Q: Which surface of the target does this antibody cover?

A: It covers a mostly helical patch, with adjoining loops, on a RidA family protein from Pedobacter.

Q: These are the starting sequences, with the binder as an antibody Fv.

Target: MDFKQTTMKKVKKSLLLLTLILFCSQAFAQQPAKAKKPFRDAVQAGGLLFVSGQLGLNSLVQGKDSFRDEVRNALGNVERILHENGLSLKNVVKVTVYLKKPKQFDVFNEVYLQQFSDPFPARTCVIVKDLVRHANIEISVVASTP

Starting binder: VH: QVQLQESGPGLVKPSETLSLTCTVSGFSLSLFSIHWVRQAPGKGLEWLGVIYSDRDTSYNTPFTSRLTISVDTSKNQFSLKLSSVTAADTAVYYCARLATGFGGHWGQGTLVTVSS VL: EIVLTQSPDFQSVTPKEKVTITCRASQSVNYYLHWYQQKPDQSPKLLIKHASELESGIPSRFSGSGSGTDFTLTINSLEAEDAATYYCQQYATSLWTFGQGTKLEIK

Folding the sequences together gives this model.
């Protein structure tokens, strides 16, 4: 009786430890190490979520549609960050947009209207001389948290 | 009110050019693209192409050699031309303004039959 | 080209039941997916925009979910008027595509 009961306790402890090791491995693998940078993708303060400026250069293929694809990528990156924080585009209250050329504004609006709907957020859109990594667009948002 | 209305000949002979117009009202052409979609009888929806507000176009790959989409902003009219048609081009043709922010608006469609 | 595959192709359903239609993309389309309803003699009607946003005027029994490659249209408590063909459509690139359609009929 004592050996059987002691053996079961050891098996339970080993199973618990193995489960903890597997859980820690899963949690660590789901939070991959990233290069440190002097800003975060998003910061929550005062009932708002502030999303850092997003570029759209990831996997971008050059061509006649490259600016539209760049806009979709940038908005897609914003939306991914919102979802990681339990939010969606419907929570966005402010959008700030940086473009390189005035003629890009109407093309940006066409793509923007494919993602945003009523009620629309407040928006600032400005033309700048250049953007980091020579992007054609950068977008940041502020979202309201429940 | 946003309105889109397709018009065209209804019947086109094989090897000829199918020509359609889409007359629009109730929105600014400077903000929106117009899409063309067709549906063969008993079949699914097939995206043909788009004309953007800057008059650039994108066409579905099978149609790049036969399709032309254009706009006459003075008439609020979009045009579709499909050359060298066959019976396989028999379909209902739609024009549409498809924008998440302002909703989806479709014309009523116009049937084009390709027959000798 | 991004291919959208819907499932099922056809379903006969009973009123008041829950119906689920799926759409799988051949590559990620992020959230850039719409759902349409089409009745036999009519133009397509936008139901769900941008994966999950209900279009204005569409009954709340319709909902959409998913992102990336796997998307779902759900009809809670089916009504007879929901007999139609349903299409998914992606706009993740300038070359838009539709799924092949899912036809729902009422038993």
């Amino acid at each position: 009786m004592d050996f059987k009961q002691t053996t079961m306790k050891k098996v339970k402890k080993s199973l618990l430890l193995l489960t903890l090791i597997l859980f820690c491995s899963q949690a660590f693998a789901q939070q991959p190490a990233k290069a440190k940078k002097p800003f975060r993708d998003a910061v929550q303060a005062g009932g708002l979520l502030f999303v850092s400026g997003q570029l759209g250069l990831n996997s971008l293929v050059q061509g006649k549609d490259s600016f539209r694809d760049e806009v979709r990528n940038a908005l897609g990156n914003v939306e991914r960050i919102l979802h990681e924080n339990g939010l969606s585009l419907k929570n966005v209250v402010k959008v700030t947009v940086y473009l390189k050329k005035p003629k890009q504004f109407d093309v940006f609006n066409e793509v923007y209207l494919q993602q945003f709907s009523d009620p629309f957020p407040a928006r600032t859109c400005v033309i700048v001389k250049d953007l980091v990594r020579h992007a054609n667009i950068e977008i940041s948002v502020v979202a309201s948290t429940p | 009110q946003v309105q889109l209305q397709e018009s065209g000949p209804g019947l086109v002979k094989p090897s000829e050019t199918l020509s359609l117009t889409c007359t629009v009202s109730g929105f600014s052409l400077s903000l929106f693209s117009i899409h063309w979609v067709r549906q063969a009888p008993g079949k699914g929806l097939e995206w043909l192409g788009v004309i953007y507000s800057d008059r650039d176009t994108s066409y579905n790959t099978p149609f790049t050699s036969r399709l032309t989409i254009s706009v006459d902003t003075s008439k609020n009219q979009f045009s579709l031309k499909l050359s060298s048609v066959t019976a396989a081009d028999t379909a209902v043709y739609y024009c549409a303004r498809l924008a998440t922010g302002f909703g989806g608006h479709w014309g009523q469609g116009t049937l084009v039959t390709v027959s000798s | 080209e991004i291919v959208l595959t819907q499932s099922p192709d056809f379903q006969s359903v009973t009123p008041k039941e829950k119906v689920t239609i799926t759409c799988r993309a051949s590559q990620s389309v992020n959230y850039y997916l719409h759902w349409y309803q089409q009745k036999p003699d009519q133009s397509p009607k936008l139901l769900i925009k941008h994966a999950s946003e209900l279009e204005s005027g569409i009954p709340s029994r319709f909902s959409g979910s998913g992102s990336g490659t796997d998307f779902t249209l759900t009809i809670n408590s089916l009504e007879a008027e929901d007999a139609a063909t349903y299409y998914c459509q992606q706009y993740a690139t300038s070359l838009w595509t539709f799924g092949q359609g899912t036809k729902l009929e009422i038993k």

How should I read the comparisons?

A: All structures and effects on binding come from computation, not from experiment. Each design is built on, and compared with, the best one so far, called the template. Numbering runs sequentially along each chain, without an antibody scheme. Binder residues are marked heavy-chain or light-chain, and the rest are the target's.

Q: Is heavy-chain threonine 100 to tryptophan a good or bad idea for binding?

A: A bad idea; predicted binding drops. In CDR-H3, the threonine hydrogen-bonds to the backbone of target Leu113 and Gln114 and rests against Gln114 and Gln115. The tryptophan design has no reliable pose, so it is only an inference that the large ring fits poorly here.

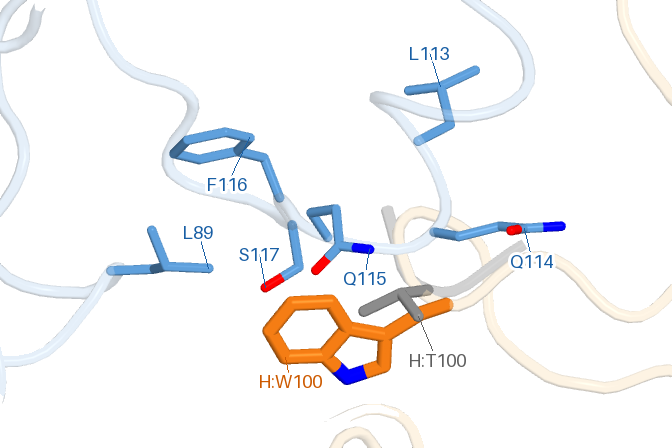
Heavy-chain threonine 100 to tryptophan near target Leu113, Gln114 and Gln115, with the old side chain gray, the new one orange and target residues blue. Here and below, any dashes link polar atoms that lie close in one sampled model; the description keeps to bonds found in a majority of the models.

Q: Compared with the template, does heavy-chain tyrosine 52 to isoleucine improve binding?

A: No, predicted binding declines sharply. This CDR-H2 tyrosine lies against target Arg68 and Glu110. The variant cannot be placed with confidence, but a short, branched side chain probably cannot replace the broad face of the ring.

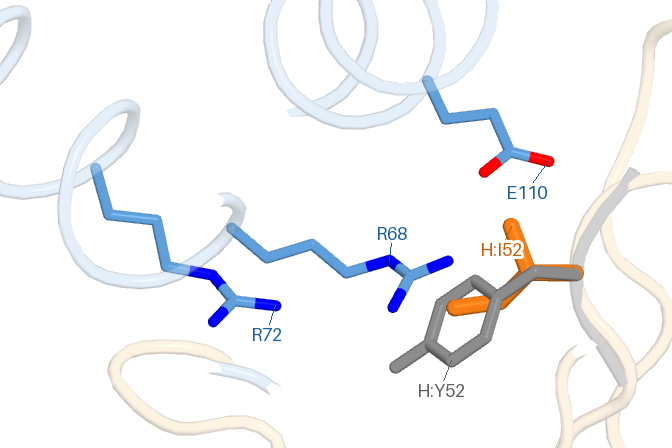
Heavy-chain tyrosine 52 to isoleucine, laid onto the template's pose, with target Arg68, Arg72 and Glu110.

Q: Does heavy-chain serine 53 to histidine impair binding?

A: Yes, binding is predicted to suffer. The serine, also in CDR-H2, hydrogen-bonds to target Glu110 through both backbone and side chain. Histidine may be too large for that arrangement, though its contacts are uncertain.

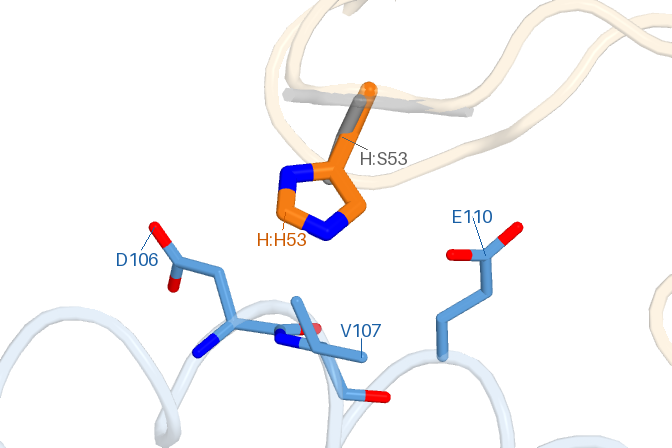
Heavy-chain serine 53 to histidine, with target Asp106, Val107 and Glu110.

Q: Could heavy-chain serine 33 to glycine give a tighter hold?

A: Yes, a much tighter predicted hold. The CDR-H1 serine only grazes target Glu110, whereas glycine forms a backbone hydrogen bond to it. Heavy-chain Asp54 also gains contact with target Val107. Removing the side chain plausibly lets the backbone approach the carboxylate. This design becomes the template.

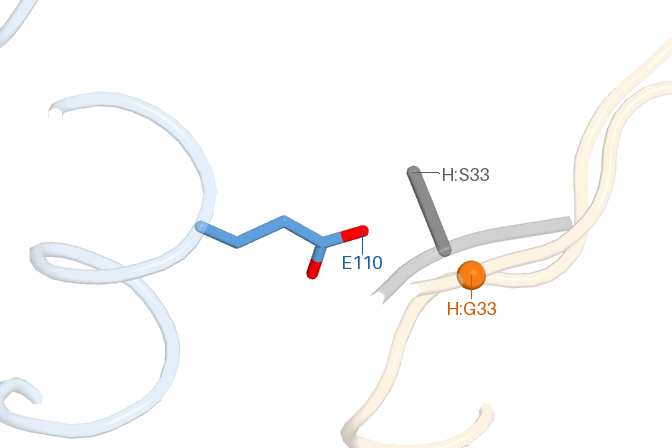
Heavy-chain serine 33 to glycine, with target Glu110.

Q: I only have budget for designs that improve binding. Does light-chain tyrosine 32 to glycine qualify?

A: It doesn't; computed binding goes down. This CDR-L1 tyrosine lies against target Arg72 and Gln115, hydrogen-bonding to Gln115 and to the backbone of Arg72. Glycine keeps no stable contact, which suggests that the position needs a side chain able to reach the target.

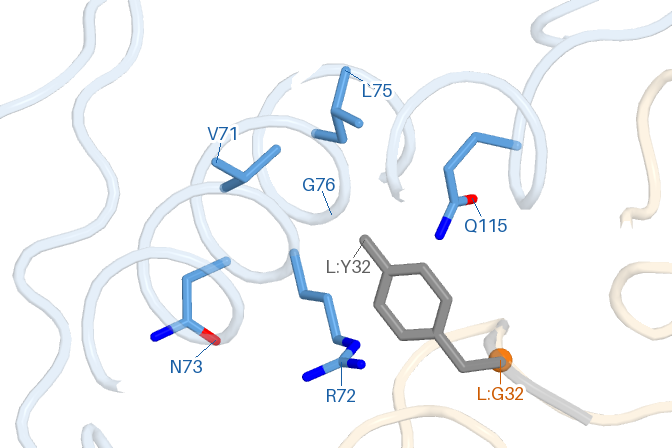
Light-chain tyrosine 32 to glycine, with target Arg72, Gly76 and Gln115.

Q: What about heavy-chain tyrosine 52 to asparagine: good idea or bad?

A: Bad; predicted binding drops steeply. No dependable pose shows what replaces the ring's contacts with target Arg68 and Glu110. Since a polar and a hydrophobic replacement both fare poorly, the tyrosine's size and flat shape seem to matter.

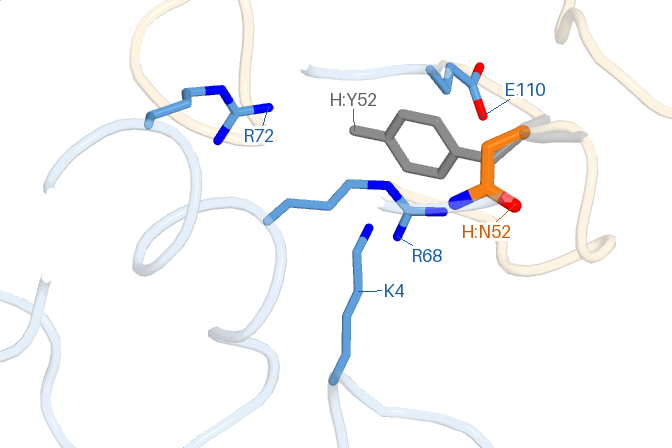
Heavy-chain tyrosine 52 to asparagine, laid onto the template's pose, with target Arg68, Arg72 and Glu110.

Q: Does light-chain histidine 50 to tyrosine improve on the template?

A: No, modelled binding declines greatly. The CDR-L2 histidine hydrogen-bonds to target Glu79 and sits against Glu79 and Gln115. The longer tyrosine may be unable to make that bond in the same space, but its placement is unresolved.

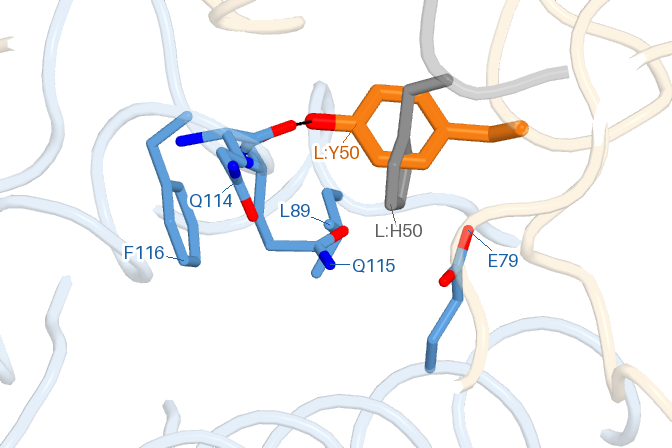
Light-chain histidine 50 to tyrosine, with target Glu79, Leu89 and Gln115.

Q: Is binding impaired by light-chain lysine 49 to aspartate?

A: Yes, severely, in the prediction. This framework lysine only brushes target Ser117, and the variant has no trustworthy pose, so the contacts do not explain the loss. The charge reversal might disturb the neighbouring loop.

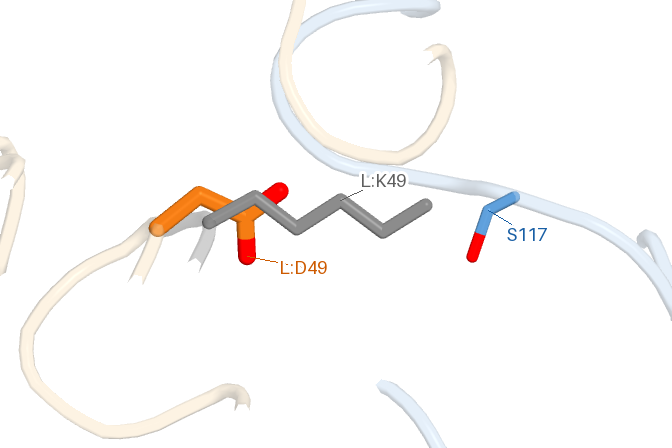
Light-chain lysine 49 to aspartate, with target Ser117.

Q: Could heavy-chain aspartate 56 to asparagine tighten the hold?

A: No, the predicted hold is far looser. The CDR-H2 aspartate forms a salt bridge with target Arg68, while asparagine makes only glancing contact with Asp65 and Arg68. The two side chains are nearly the same size, so the lost negative charge is the likely cause.

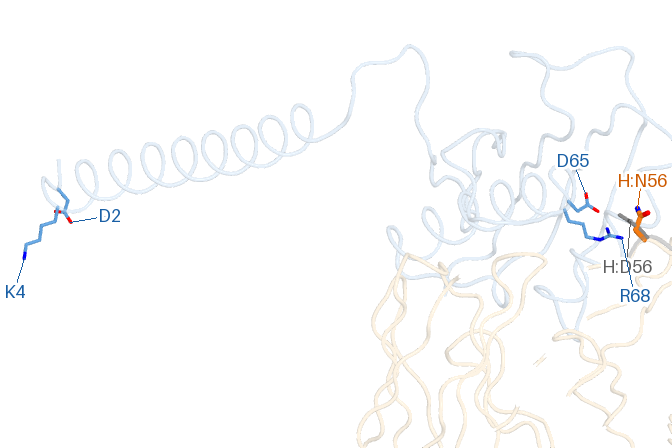
Heavy-chain aspartate 56 to asparagine, with target Asp65 and Arg68.

Q: Does light-chain serine 94 to lysine qualify for my budget?

A: It doesn't; expected binding goes far down. In the template, this CDR-L3 serine lightly touches target Arg68, Asp69 and Arg72, and lysine is just as marginal against Lys64, Asp69 and Arg72. Heavy-chain Ala99 gains contact with target Leu113, but heavy-chain Gly33 loses its bond to Glu110. An added positive charge among these basic residues may unsettle the wider fit.

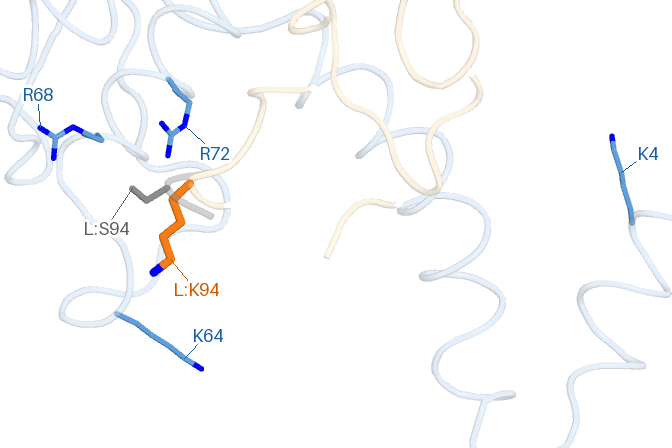
Light-chain serine 94 to lysine, with target Lys64, Arg68 and Arg72.

Q: Is heavy-chain glycine 101 to isoleucine a good or bad idea?

A: A bad one; predicted binding falls a long way. This CDR-H3 glycine makes backbone-to-backbone hydrogen bonds with target Leu113 and Phe116, which isoleucine trades for packing against Leu113 and Ser117. The light chain gains hydrogen bonds, but heavy-chain Phe32 and Phe102 come away from target Leu113 and Phe120, respectively, and heavy-chain Ser53 loses its backbone bond to Glu110. The added bulk probably holds the backbones apart.

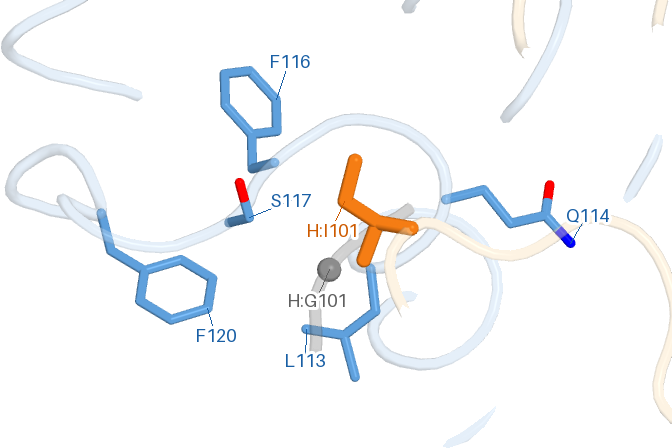
Heavy-chain glycine 101 to isoleucine, with target Leu113, Phe116, Ser117 and Phe120.

Q: Take heavy-chain leucine 31 to tyrosine, light-chain asparagine 30 to leucine and light-chain tyrosine 31 to phenylalanine together. Does binding improve over the template?

A: Yes, predicted binding improves. Heavy-chain Tyr31 keeps the leucine's contact with target Leu113 and adds Asn109. Light-chain Leu30 meets the hydrophobic Leu60 and Val61 of the target, where asparagine has no lasting contact. Light-chain Phe31 lies against target Glu79 and His83, as the tyrosine does. Broader packing may explain the gain, but no single substitution can take the credit. All three enter the template.

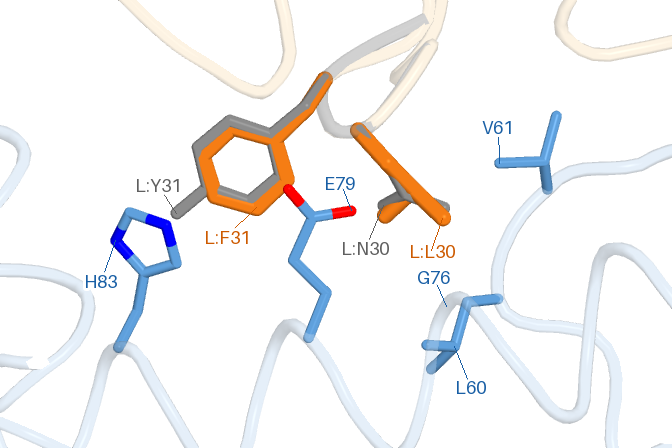
Light-chain tyrosine 31 to phenylalanine and asparagine 30 to leucine, with the old binder laid onto the new pose, near target Leu60, Val61, Glu79 and His83.

Q: Does heavy-chain tyrosine 31 to asparagine impair binding?

A: Yes, computed binding is impaired. Asparagine still meets target Asn109 but gives up the tyrosine's contact with Leu113. Leucine and tyrosine both reach Leu113, so a larger nonpolar surface seems useful at this CDR-H1 position.

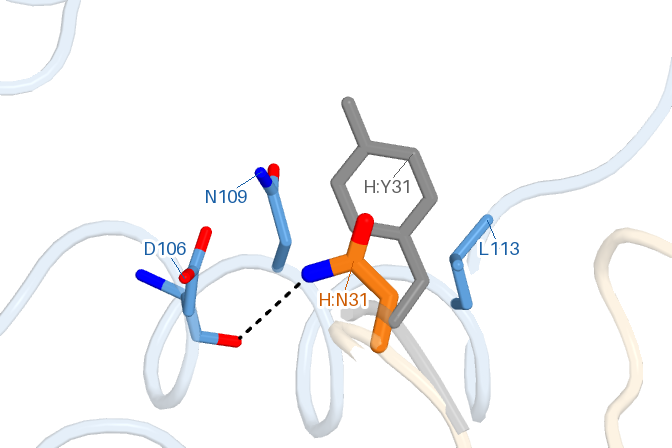
Heavy-chain tyrosine 31 to asparagine, with target Asp106, Asn109 and Leu113.

Q: Could heavy-chain threonine 100 to arginine give a tighter hold?

A: No, the modelled hold is looser. Arginine forms a salt bridge with target Glu79 and hydrogen bonds with Gln115 and the backbone of Gln114, but loses the threonine's backbone bond to Leu113. The binder shifts, breaking the bond from heavy-chain Leu98 to target Gln114 and losing packing at Asn109 and Val107. The new salt bridge apparently does not repay that disruption.

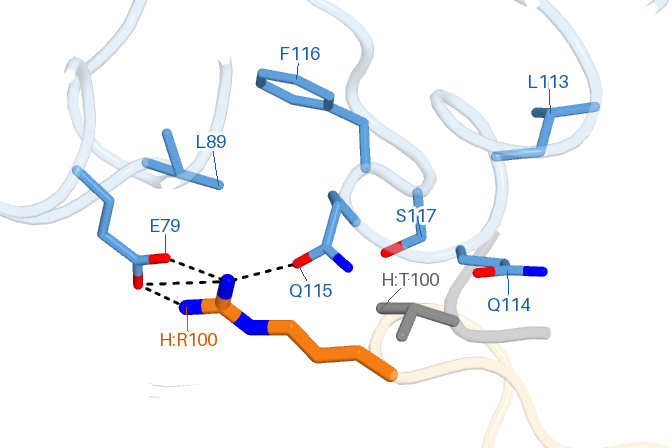
Heavy-chain threonine 100 to arginine, with target Glu79, Leu113, Gln114 and Gln115.

Q: Does heavy-chain phenylalanine 32 to tyrosine earn a place in the budget?

A: It doesn't; predicted binding goes down sharply. Either ring rests against target Leu113 from CDR-H1, so the contacts leave this unexplained. One possibility is that the added hydroxyl is buried without a partner.

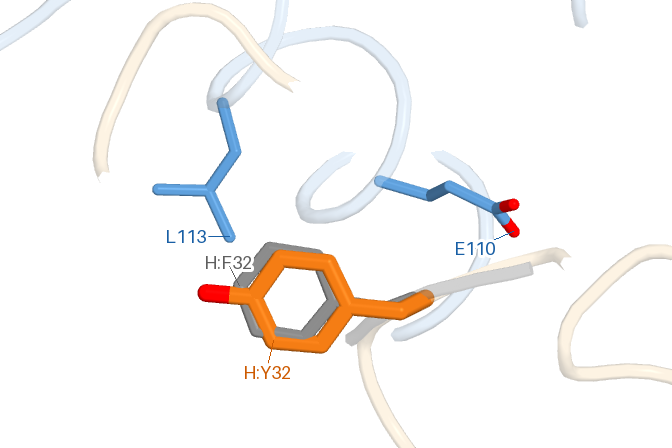
Heavy-chain phenylalanine 32 to tyrosine, with target Glu110 and Leu113.

Q: And heavy-chain phenylalanine 102 to proline, good idea or bad?

A: Bad; binding is expected to drop. The phenylalanine makes hydrophobic contact with target Leu113 and Phe120, while proline has no consistent partner. The binder moves and finds some new contacts, but loses the salt bridge from heavy-chain Asp56 and backbone bonds from heavy-chain Leu98 and Thr100. Both the missing ring and proline's constraint on CDR-H3 could contribute.

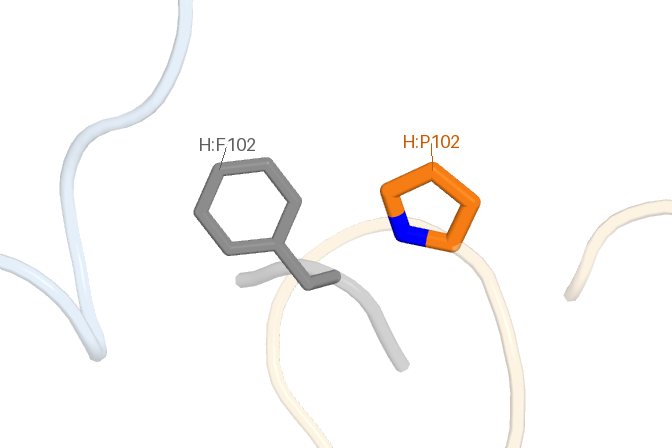
Heavy-chain phenylalanine 102 to proline, with the old binder laid onto the new pose and no target residue near enough to draw.

Q: Against the template, does light-chain tyrosine 32 to asparagine improve binding?

A: Yes, binding is predicted to improve. Asparagine gives up the tyrosine's packing and its bonds to the backbone of target Arg72 and Gly76, but keeps the hydrogen bond to Gln115. Light-chain His50 also gains a bond to Gln115. Taken with the glycine result, this suggests that a polar partner for Gln115 matters more than a ring. The substitution is kept.

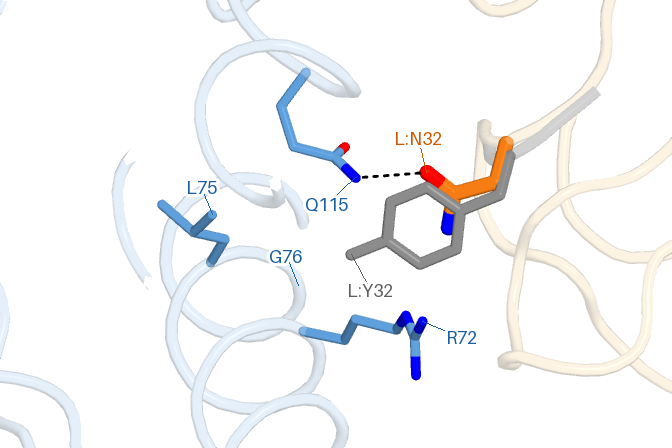
Light-chain tyrosine 32 to asparagine, with target Arg72, Gly76 and Gln115.

Q: Which design is best overall?

A: The one just described, with a confidently modelled interface and far better predicted binding than the start. Its heavy chain carries leucine 31 to tyrosine and serine 33 to glycine. Its light chain carries asparagine 30 to leucine, tyrosine 31 to phenylalanine and tyrosine 32 to asparagine. Here light-chain Leu30 rests against target Gly76, so its earlier contacts with Leu60 and Val61 deserve caution.

Final binder: VH: QVQLQESGPGLVKPSETLSLTCTVSGFSLSYFGIHWVRQAPGKGLEWLGVIYSDRDTSYNTPFTSRLTISVDTSKNQFSLKLSSVTAADTAVYYCARLATGFGGHWGQGTLVTVSS VL: EIVLTQSPDFQSVTPKEKVTITCRASQSVLFNLHWYQQKPDQSPKLLIKHASELESGIPSRFSGSGSGTDFTLTINSLEAEDAATYYCQQYATSLWTFGQGTKLEIK

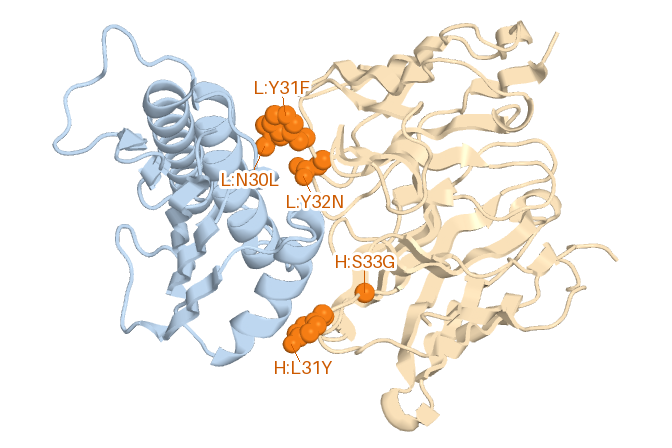
The whole final complex, with the target pale blue, the binder pale orange and side chains that differ from the start as orange spheres.

Q: What does this target want from a binder?

A: The predictions favor small residues where the binder's backbone meets the target: heavy-chain Gly33 and Ser53 at Glu110, and heavy-chain Thr100 and Gly101 along Leu113 to Phe116. Around these they favor aromatic rings, with heavy-chain Tyr31, Phe32 and Phe102 gathered on target Leu113, and heavy-chain Tyr52 against Arg68 and Glu110. Target Arg68 is best served by a negative charge at heavy-chain position 56, while Glu79 and Gln115 suit the compact polar pair of light-chain His50 and Asn32.

They disfavor bulk at those small positions, loss of those heavy-chain rings, and tyrosine at heavy-chain position 32 or light-chain position 50. In the light chain they also argue against glycine at 32, aspartate at 49 and lysine at 94. In these models, a new contact is a poor trade when it costs the heavy chain its backbone hydrogen bonds to the target.